Side-chain swaps in a minibinder against a flavin reductase family protein

Target, a flavin reductase family protein: MTTTSLQPVHQAATADAVGADAILRRTLRRHASGITVITVPGPAGFTATSFTSVSLDPALVSFCLGATASTAAAVRRAERFAVHLLGAENTDLARQFARSGIDRFEGVRYRREDDGLPVLTDAPAWLTARVVSLQRLGDHFLVVGQVDAGDVRQEAPGLVHHAGEFAEVSRLT

Starting binder, 80 residues: GDYDFDSPFGFEDGARYRARFAKMEQRVIELHKKNPNMSAKDFVKLAKKEFSKPEDKELLDNVIFYLSYQYEPFEAFLGL

Backbone model:
Amino acid sequence: MTTTSLQPVHQAATADAVGADAILRRTLRRHASGITVITVPGPAGFTATSFTSVSLDPALVSFCLGATASTAAAVRRAERFAVHLLGAENTDLARQFARSGIDRFEGVRYRREDDGLPVLTDAPAWLTARVVSLQRLGDHFLVVGQVDAGDVRQEAPGLVHHAGEFAEVSRLT
Amino acid sequence: GDYDFDSPFGFEDGARYRARFAKMEQRVIELHKKNPNMSAKDFVKLAKKEFSKPEDKELLDNVIFYLSYQYEPFEAFLGL
């Protein structure tokens, strides 16, 4: 028996701990996320909704990758990655980079940098970054990179994941 | 389908890939149990020889990478 003092509320915390992944899934269905495609040399790539900024000075960004992901070994080997900020017209690209067991680069337009890094040309905005850390956190890796190049090719409504569906960004009136 | 789109991370590999991963993971762990005193470098070479089908190459790399981060003793053993 633990010697922890009783709390005013006697409900078991273990029920919350057993259901914490379900809580996360339910509550984050309300969270809207931009959709990106992450690429590394190989070539390899995957669709991600965990991309975010980390710092302006130095310029750092991050993403998460499932610890068992089909791209995990390629990401581990990579010294750099590219991020493609998808627009509303890129839903097929987002689906293609999410599927397992296919050649994700089949029919995809991209250029290769000198180190083999694919940069997809159909995305309205992109950046490249040098990996500065990779950490295992639970069932995912957190990857941080320092930005070294990027461009905005065109203005486009952002592609969004919300409640298991694609959506697009539009102005509020 | 080929991915889990209703996840807090948006997109996860699908059930077919996850099943292949789990089966390979079990096979690698069992191989290690039969070779507990082998160096990590030699074990990786053995695993690549044992699971040498071309379609298994990247899957094996993913499994070895995962195991090198899953357990500190296994990570130290693999030296990756």

The site combines nonpolar surfaces with several arginines. The binder's N-terminal loop lays F5, F9 and F11 against target strand residues, including I35, C64, H140, H161 and F166. Binder helices 1 and 3 meet the target loop from A67 to S70, and helix 3 also reaches target R76, R77 and R136. All structures and changes in binding described here are computed, not measured. Each mutant is made from the best design so far, called the parent.

1. Predicted binding by the R18Q/F65D mutant far surpasses that of the parent. Binder R18 has no stable contact, whereas Q18 hydrogen-bonds to target T68. In helix 3, F65 lies against target A72, R76 and F141, while D65 sits against A73 and forms a salt bridge with R76. Either new polar interaction could explain the gain. Both swaps are carried forward.

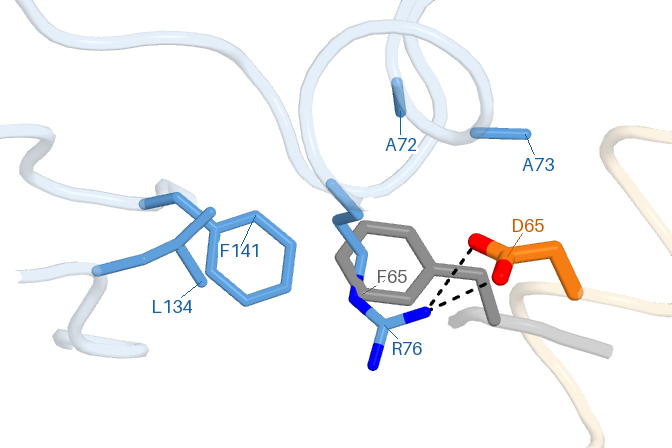
Binder F65D near target A72, A73, R76 and F141, with the old side chain gray, the new one orange and target residues blue. Each close-up shows one of several predicted models, with close polar atoms joined by dashes; only those that persist from model to model count as bonds in the text.

2. Once D65F and L78R are made, the binder is expected to grip the target about as tightly as the parent does. Binder position 65 trades its salt bridge for packing against target A72, R76, L134 and F141. Position 78, previously free, gains a backbone hydrogen bond to target R76. These changes may offset one another, and the parent is kept.

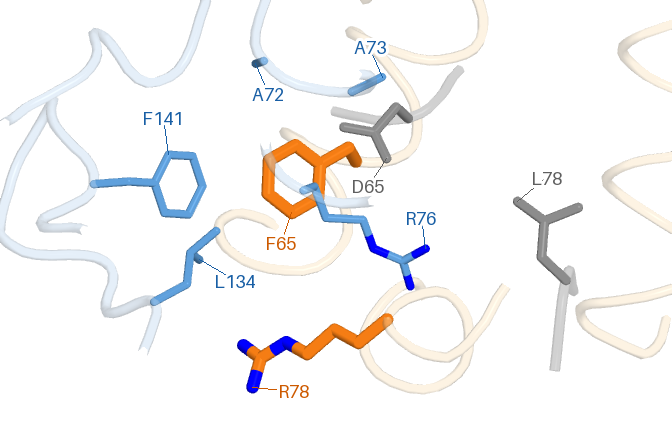
Binder D65F and L78R near target A72, R76, L134 and F141.

3. With P8I, F11Y and Y66L, predicted affinity falls sharply. In the parent, P8 rests on target R25 and L28, F11 on a patch that includes target I35, A98 and F166, and Y66 on target A67 and T68. The mutant cannot be placed reliably, so its contacts offer no explanation. It is discarded.

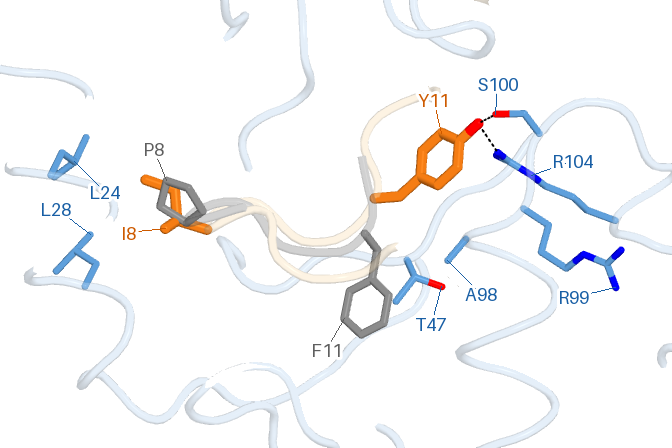
Binder F11Y and P8I near target L24, L28, T47 and A98.

4. The interface of the Y3W/D4Y/F9Q mutant is predicted to be far worse than the parent's. Binder W3 loses the tyrosine's packing against target A98 and R99, and Y4 gives up a salt bridge with target R25. Q9 still meets target C64 and H140, but its backbone hydrogen bond moves from target T49 to S50. The binder shifts, suggesting that the swaps together unseat its loop. None is kept.

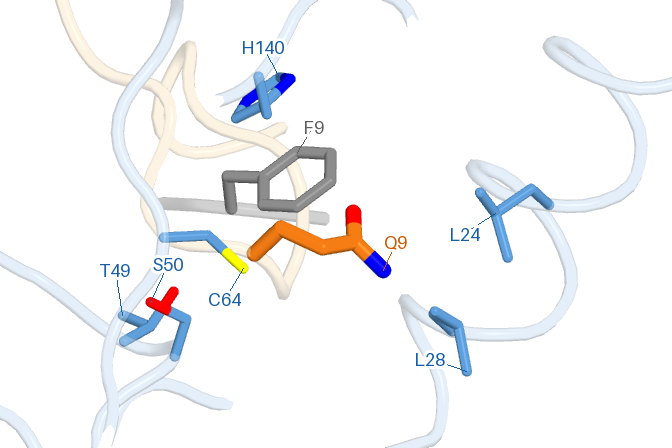
Binder F9Q near target T49, S50, C64 and H140.

5. Introduced into the binder, E25M and A47L compromise the computed affinity. E25 in helix 1 only grazes target L6, and M25 makes no lasting contact. Position 47 in helix 2 has no target partner before or after. Elsewhere, binder N62 loses a hydrogen bond to the target backbone and Y17 gains one. The contacts do not clearly explain the decline, and the parent stands.

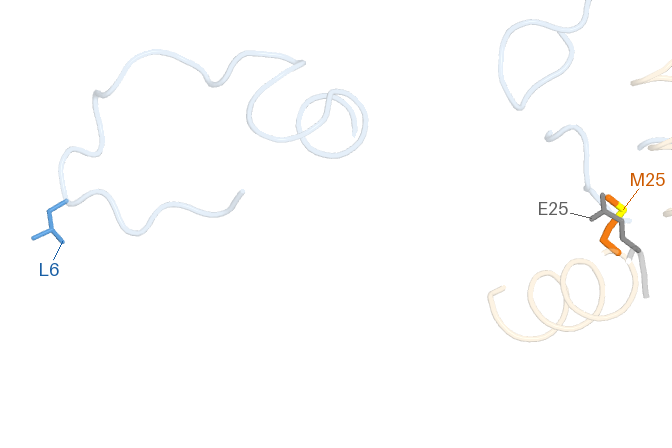
Binder E25M near target L6.

6. Modelled binding by the D65F/Q70E/L78R mutant surpasses that of the parent. Binder F65 exchanges the aspartate's salt bridge for packing against target A72, R76 and F141, and the R78 backbone bonds to target R76. At binder position 70, a hydrogen bond to target R136 becomes a salt bridge. Only Q70E separates this design from mutant 2, so that charge pairing probably supplies the gain. All three swaps are carried forward.

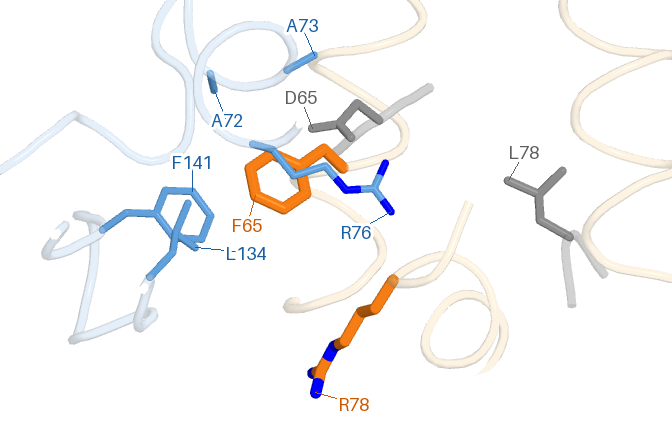
Binder D65F and L78R near target A72, A73, R76 and F141.

7. Once D6K and F21L are made, the binder is predicted to hold the target far more loosely. Binder D6 forms a salt bridge with target R29, whereas K6 lies against target H161. L21 keeps the phenylalanine's contact with target T68. Charge reversal beside an arginine is the likelier cause, although it is not tested alone. The parent is retained.

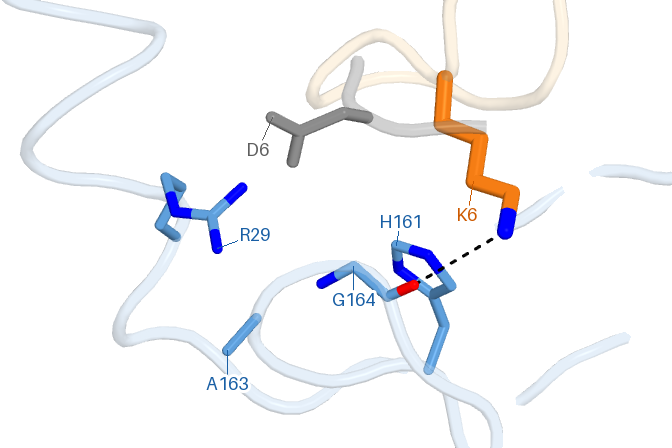
Binder D6K near target R29, H161, A163 and G164.

8. With F77L and L80M, the computed affinity rises. Binder F77 only brushes target R76, whereas L77 makes a backbone hydrogen bond to it. Position 80 bonds to the same arginine through its backbone with either side chain. The swaps may help the binder's C-terminal backbone settle around that arginine, and both are carried forward.

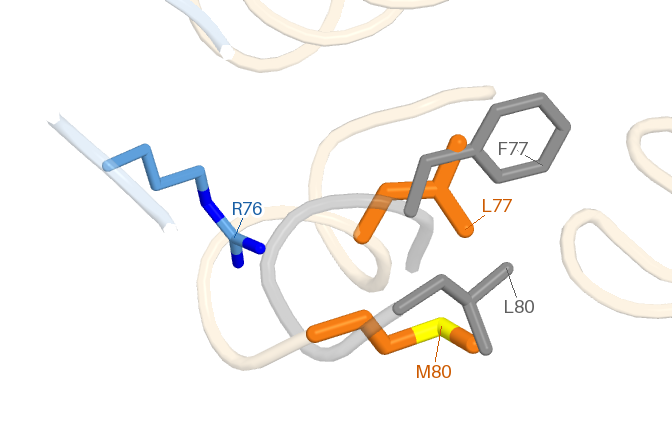
Binder L80M and F77L near target R76.

9. The modelled interface for Y3F/F11D/R78L is far poorer than the parent's. Binder F3 loses the tyrosine's contacts with target R95 and R99. D11 leaves the patch of target I35, T47, T49, A98 and F166 that F11 covers, and the binder shifts. Position 78 keeps its backbone bond to target R76. A carboxylate probably suits that largely nonpolar patch poorly, though the other swaps may contribute. None is adopted.

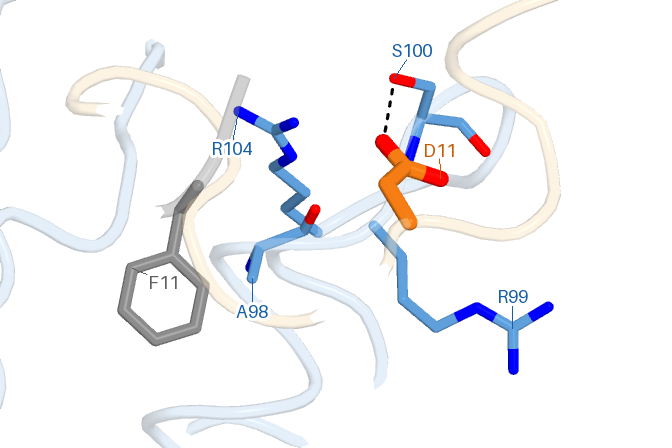
Binder F11D near target A98, R99, S100 and R104, with the parent laid onto the new pose.

10. Introduced together, E58Q and F65D greatly reduce predicted affinity. Binder Q58 loses the glutamate's salt bridge with target R77, and the bridge from binder D61 to that arginine also disappears. D65 pairs with target R76 but gives up packing against A72 and F141. Because F65D is compatible with the gain in mutant 1, the losses at target R77 seem the likelier cause, though the background differs. The parent is unchanged.

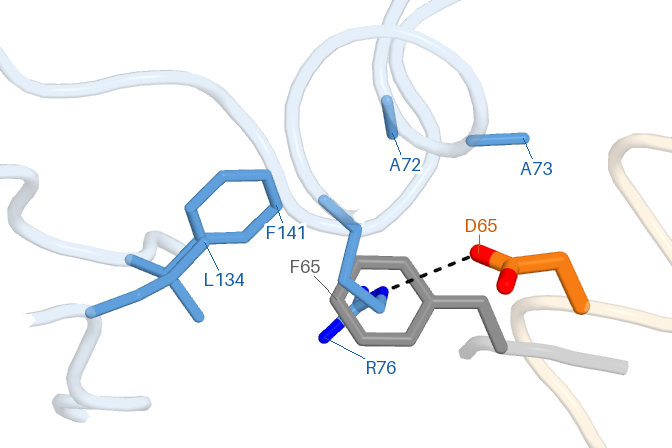
Binder F65D near target A72, A73, R76 and F141.

11. Predicted binding by the F5L/M80L mutant resembles that of the parent. Binder F5 rests on target H161, G164 and F166, with a backbone hydrogen bond to H161, while L5 only skims H161 and G164. Position 80 loses its bond to target R76. A salt bridge gained between binder D4 and target R25 may compensate. Neither swap is kept.

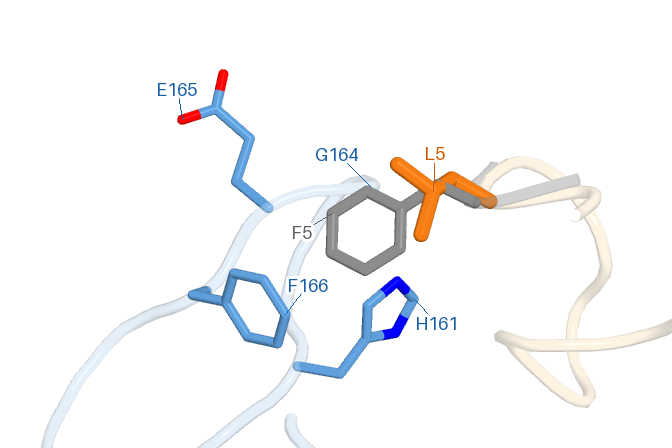
Binder F5L near target H161, G164, E165 and F166.

12. Once F11L and D61I are made, the expected grip on the target is far looser. Binder L11 still reaches target T47 and A98, but no longer I35, T49 or F166. I61 lies against target A73 in place of the aspartate's salt bridge with R77. An underfilled patch and a lost charge pair could both matter. The parent stands.

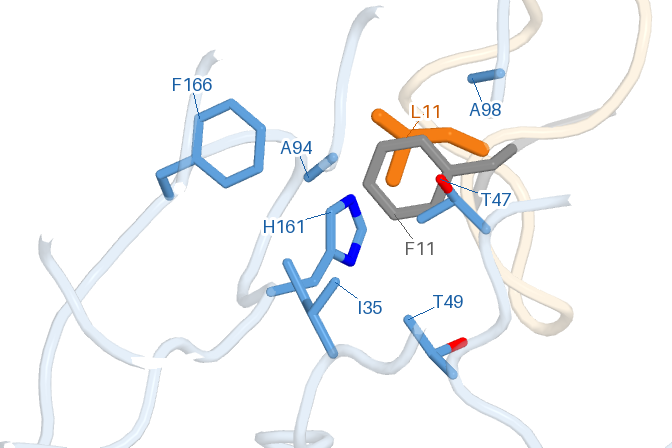
Binder F11L near target I35, T47, T49, A98 and F166.

13. With D2A and F9Y, modelled affinity falls. Binder position 2 has no persistent contact in either design. F9 fits against target C64 and H140 and bonds through its backbone to T49, and Y9 keeps none of this. The added hydroxyl may be hard to accommodate there, although D2A cannot be excluded. The mutant is dropped.

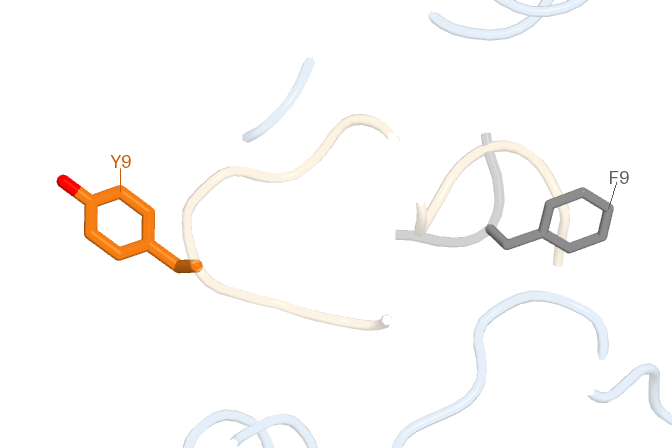
Binder F9Y, with the parent laid onto the new pose and no target residue near enough to draw.

14. The E58D/E70V interface is predicted to be worse than the parent's. Binder D58 keeps the negative charge but loses the salt bridge with target R77, plausibly because aspartate is a methylene shorter. V70 cannot pair with target R136 as E70 does, and makes only glancing contact with it. Either loss could account for the result, and the parent is kept.

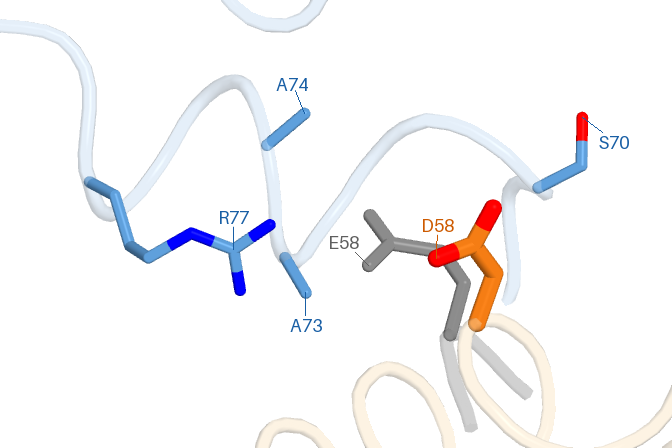
Binder E58D near target S70, A73, A74 and R77.

15. Introduced into the binder, F9Y and L77D severely compromise predicted affinity. In the parent, F9 sits against target C64 and H140, and the L77 backbone bonds to target R76. No dependable placement emerges for the mutant, so its contacts are unknown. The result agrees with mutant 13 in casting doubt on Y9, without isolating it. Both swaps are discarded.

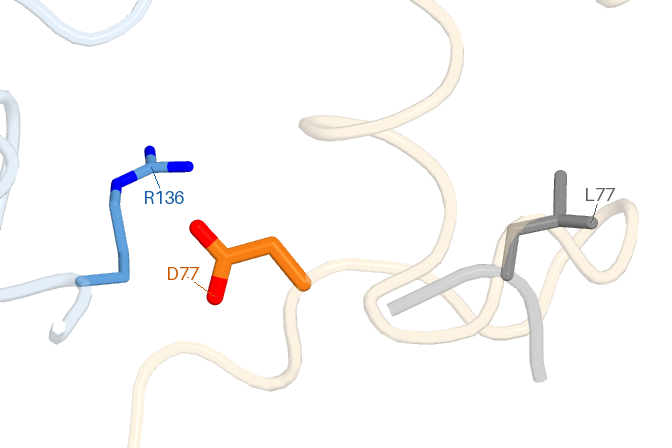
Binder L77D near target R136, with the mutant laid onto the parent's pose.

16. Computed binding by the F5E/E70Q mutant trails far behind that of the parent. Binder E5 leaves the phenylalanine's site at target H161, G164 and F166 and just reaches T68, while Q70 loses hold of target R136. The binder shifts, and F9 parts from target T49 and C64. A charge at position 5 may dislodge the loop, adding to the cost of the lost salt bridge. The parent is retained.

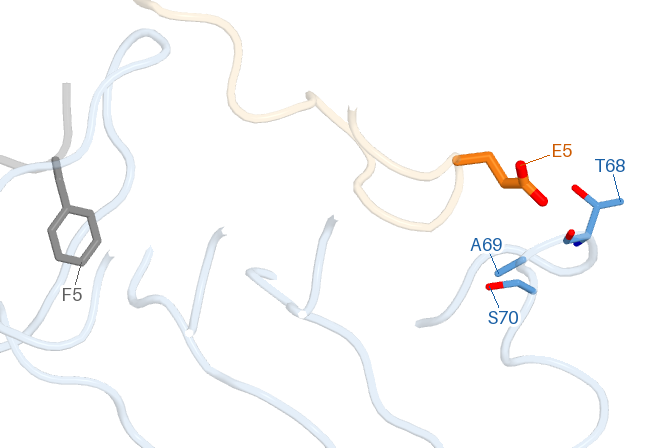
Binder F5E near target T68, A69 and S70, with the parent laid onto the new pose.

17. Once D2Y and N62Y are made, the binder is expected to grip far more loosely. In the parent, D2 has no regular partner, while N62 hydrogen-bonds to the backbone of target S70 and A73. A bulky tyrosine may not fit so close to the target backbone, but the mutant's position is too uncertain to confirm this. Neither swap is adopted.

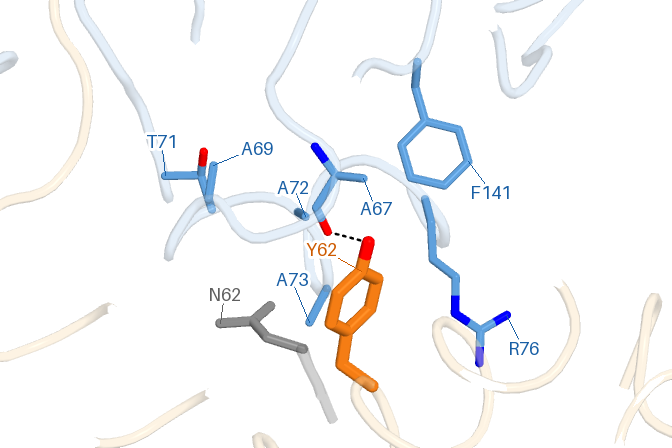
Binder N62Y near target A67, A69, T71, A72 and A73.

18. With F5P, F11P and F65D, predicted affinity drops steeply. Of the phenylalanines' contacts, binder P5 retains only target G164, and P11 only target T47 and A98. D65 again trades aromatic packing for a salt bridge with target R76, while binder E58 and D61 lose theirs with target R77. The prolines cover less surface and may distort the loop, but the effects cannot be separated. The parent is kept.

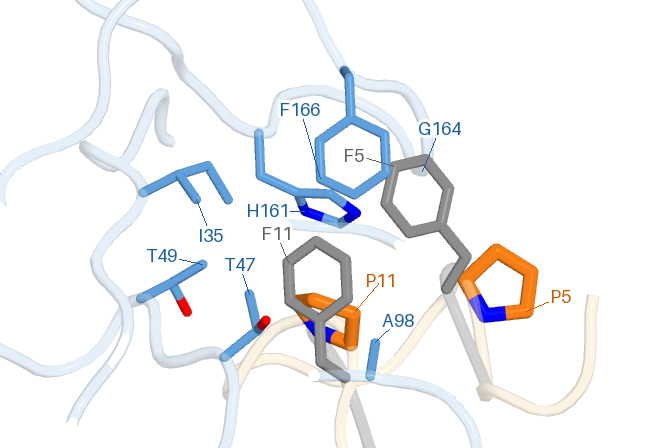
Binder F11P and F5P near target I35, T47, A98, H161, G164 and F166.

The best design overall is mutant 8, which differs from the start by R18Q, Q70E, F77L, L78R and L80M. It is predicted to bind far better than the starting binder, and its interface is modelled with confidence.

Final binder: GDYDFDSPFGFEDGARYQARFAKMEQRVIELHKKNPNMSAKDFVKLAKKEFSKPEDKELLDNVIFYLSYEYEPFEALRGM

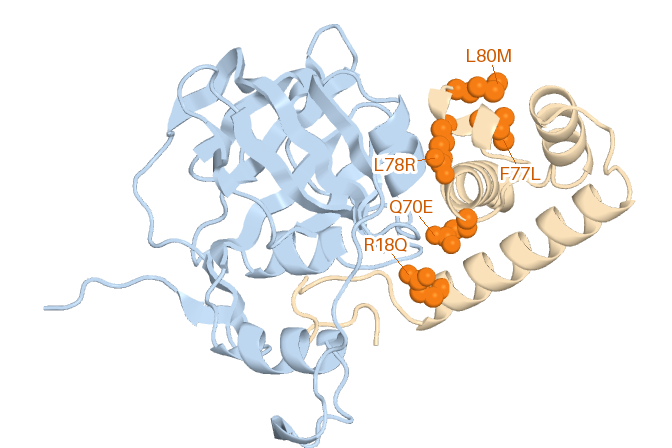
The final complex, with the target pale blue, the binder pale orange and side chains that differ from the start as orange spheres.

The predictions favor a binder whose N-terminal loop presents nonpolar side chains. Phenylalanine is preferred at position 9, against target C64 and H140, and at position 11, against target I35, A98 and F166. Position 5 also carries phenylalanine but appears to accept leucine. Around this loop and along helix 3, the favored design pairs acids with arginines: binder D6 with target R29, D13 with target R104, E58 and D61 with target R77, and E70 with target R136. The evidence is most direct for E70, since the other preferences rest on combined swaps or on contacts alone.

The favored design also has binder amides Q18 and N62 hydrogen-bonding to the target stretch from T68 to A73, and a C-terminal backbone that engages target R76. Binder position 65 can meet that arginine with phenylalanine or aspartate, depending on the background. The changes to avoid are those that accompany weaker predicted binding: polar or smaller side chains at binder positions 9 and 11, glutamate or proline at 5, a positive charge at 6, a bulky ring at 62, and shortening or neutralizing the acids that face the target from helix 3.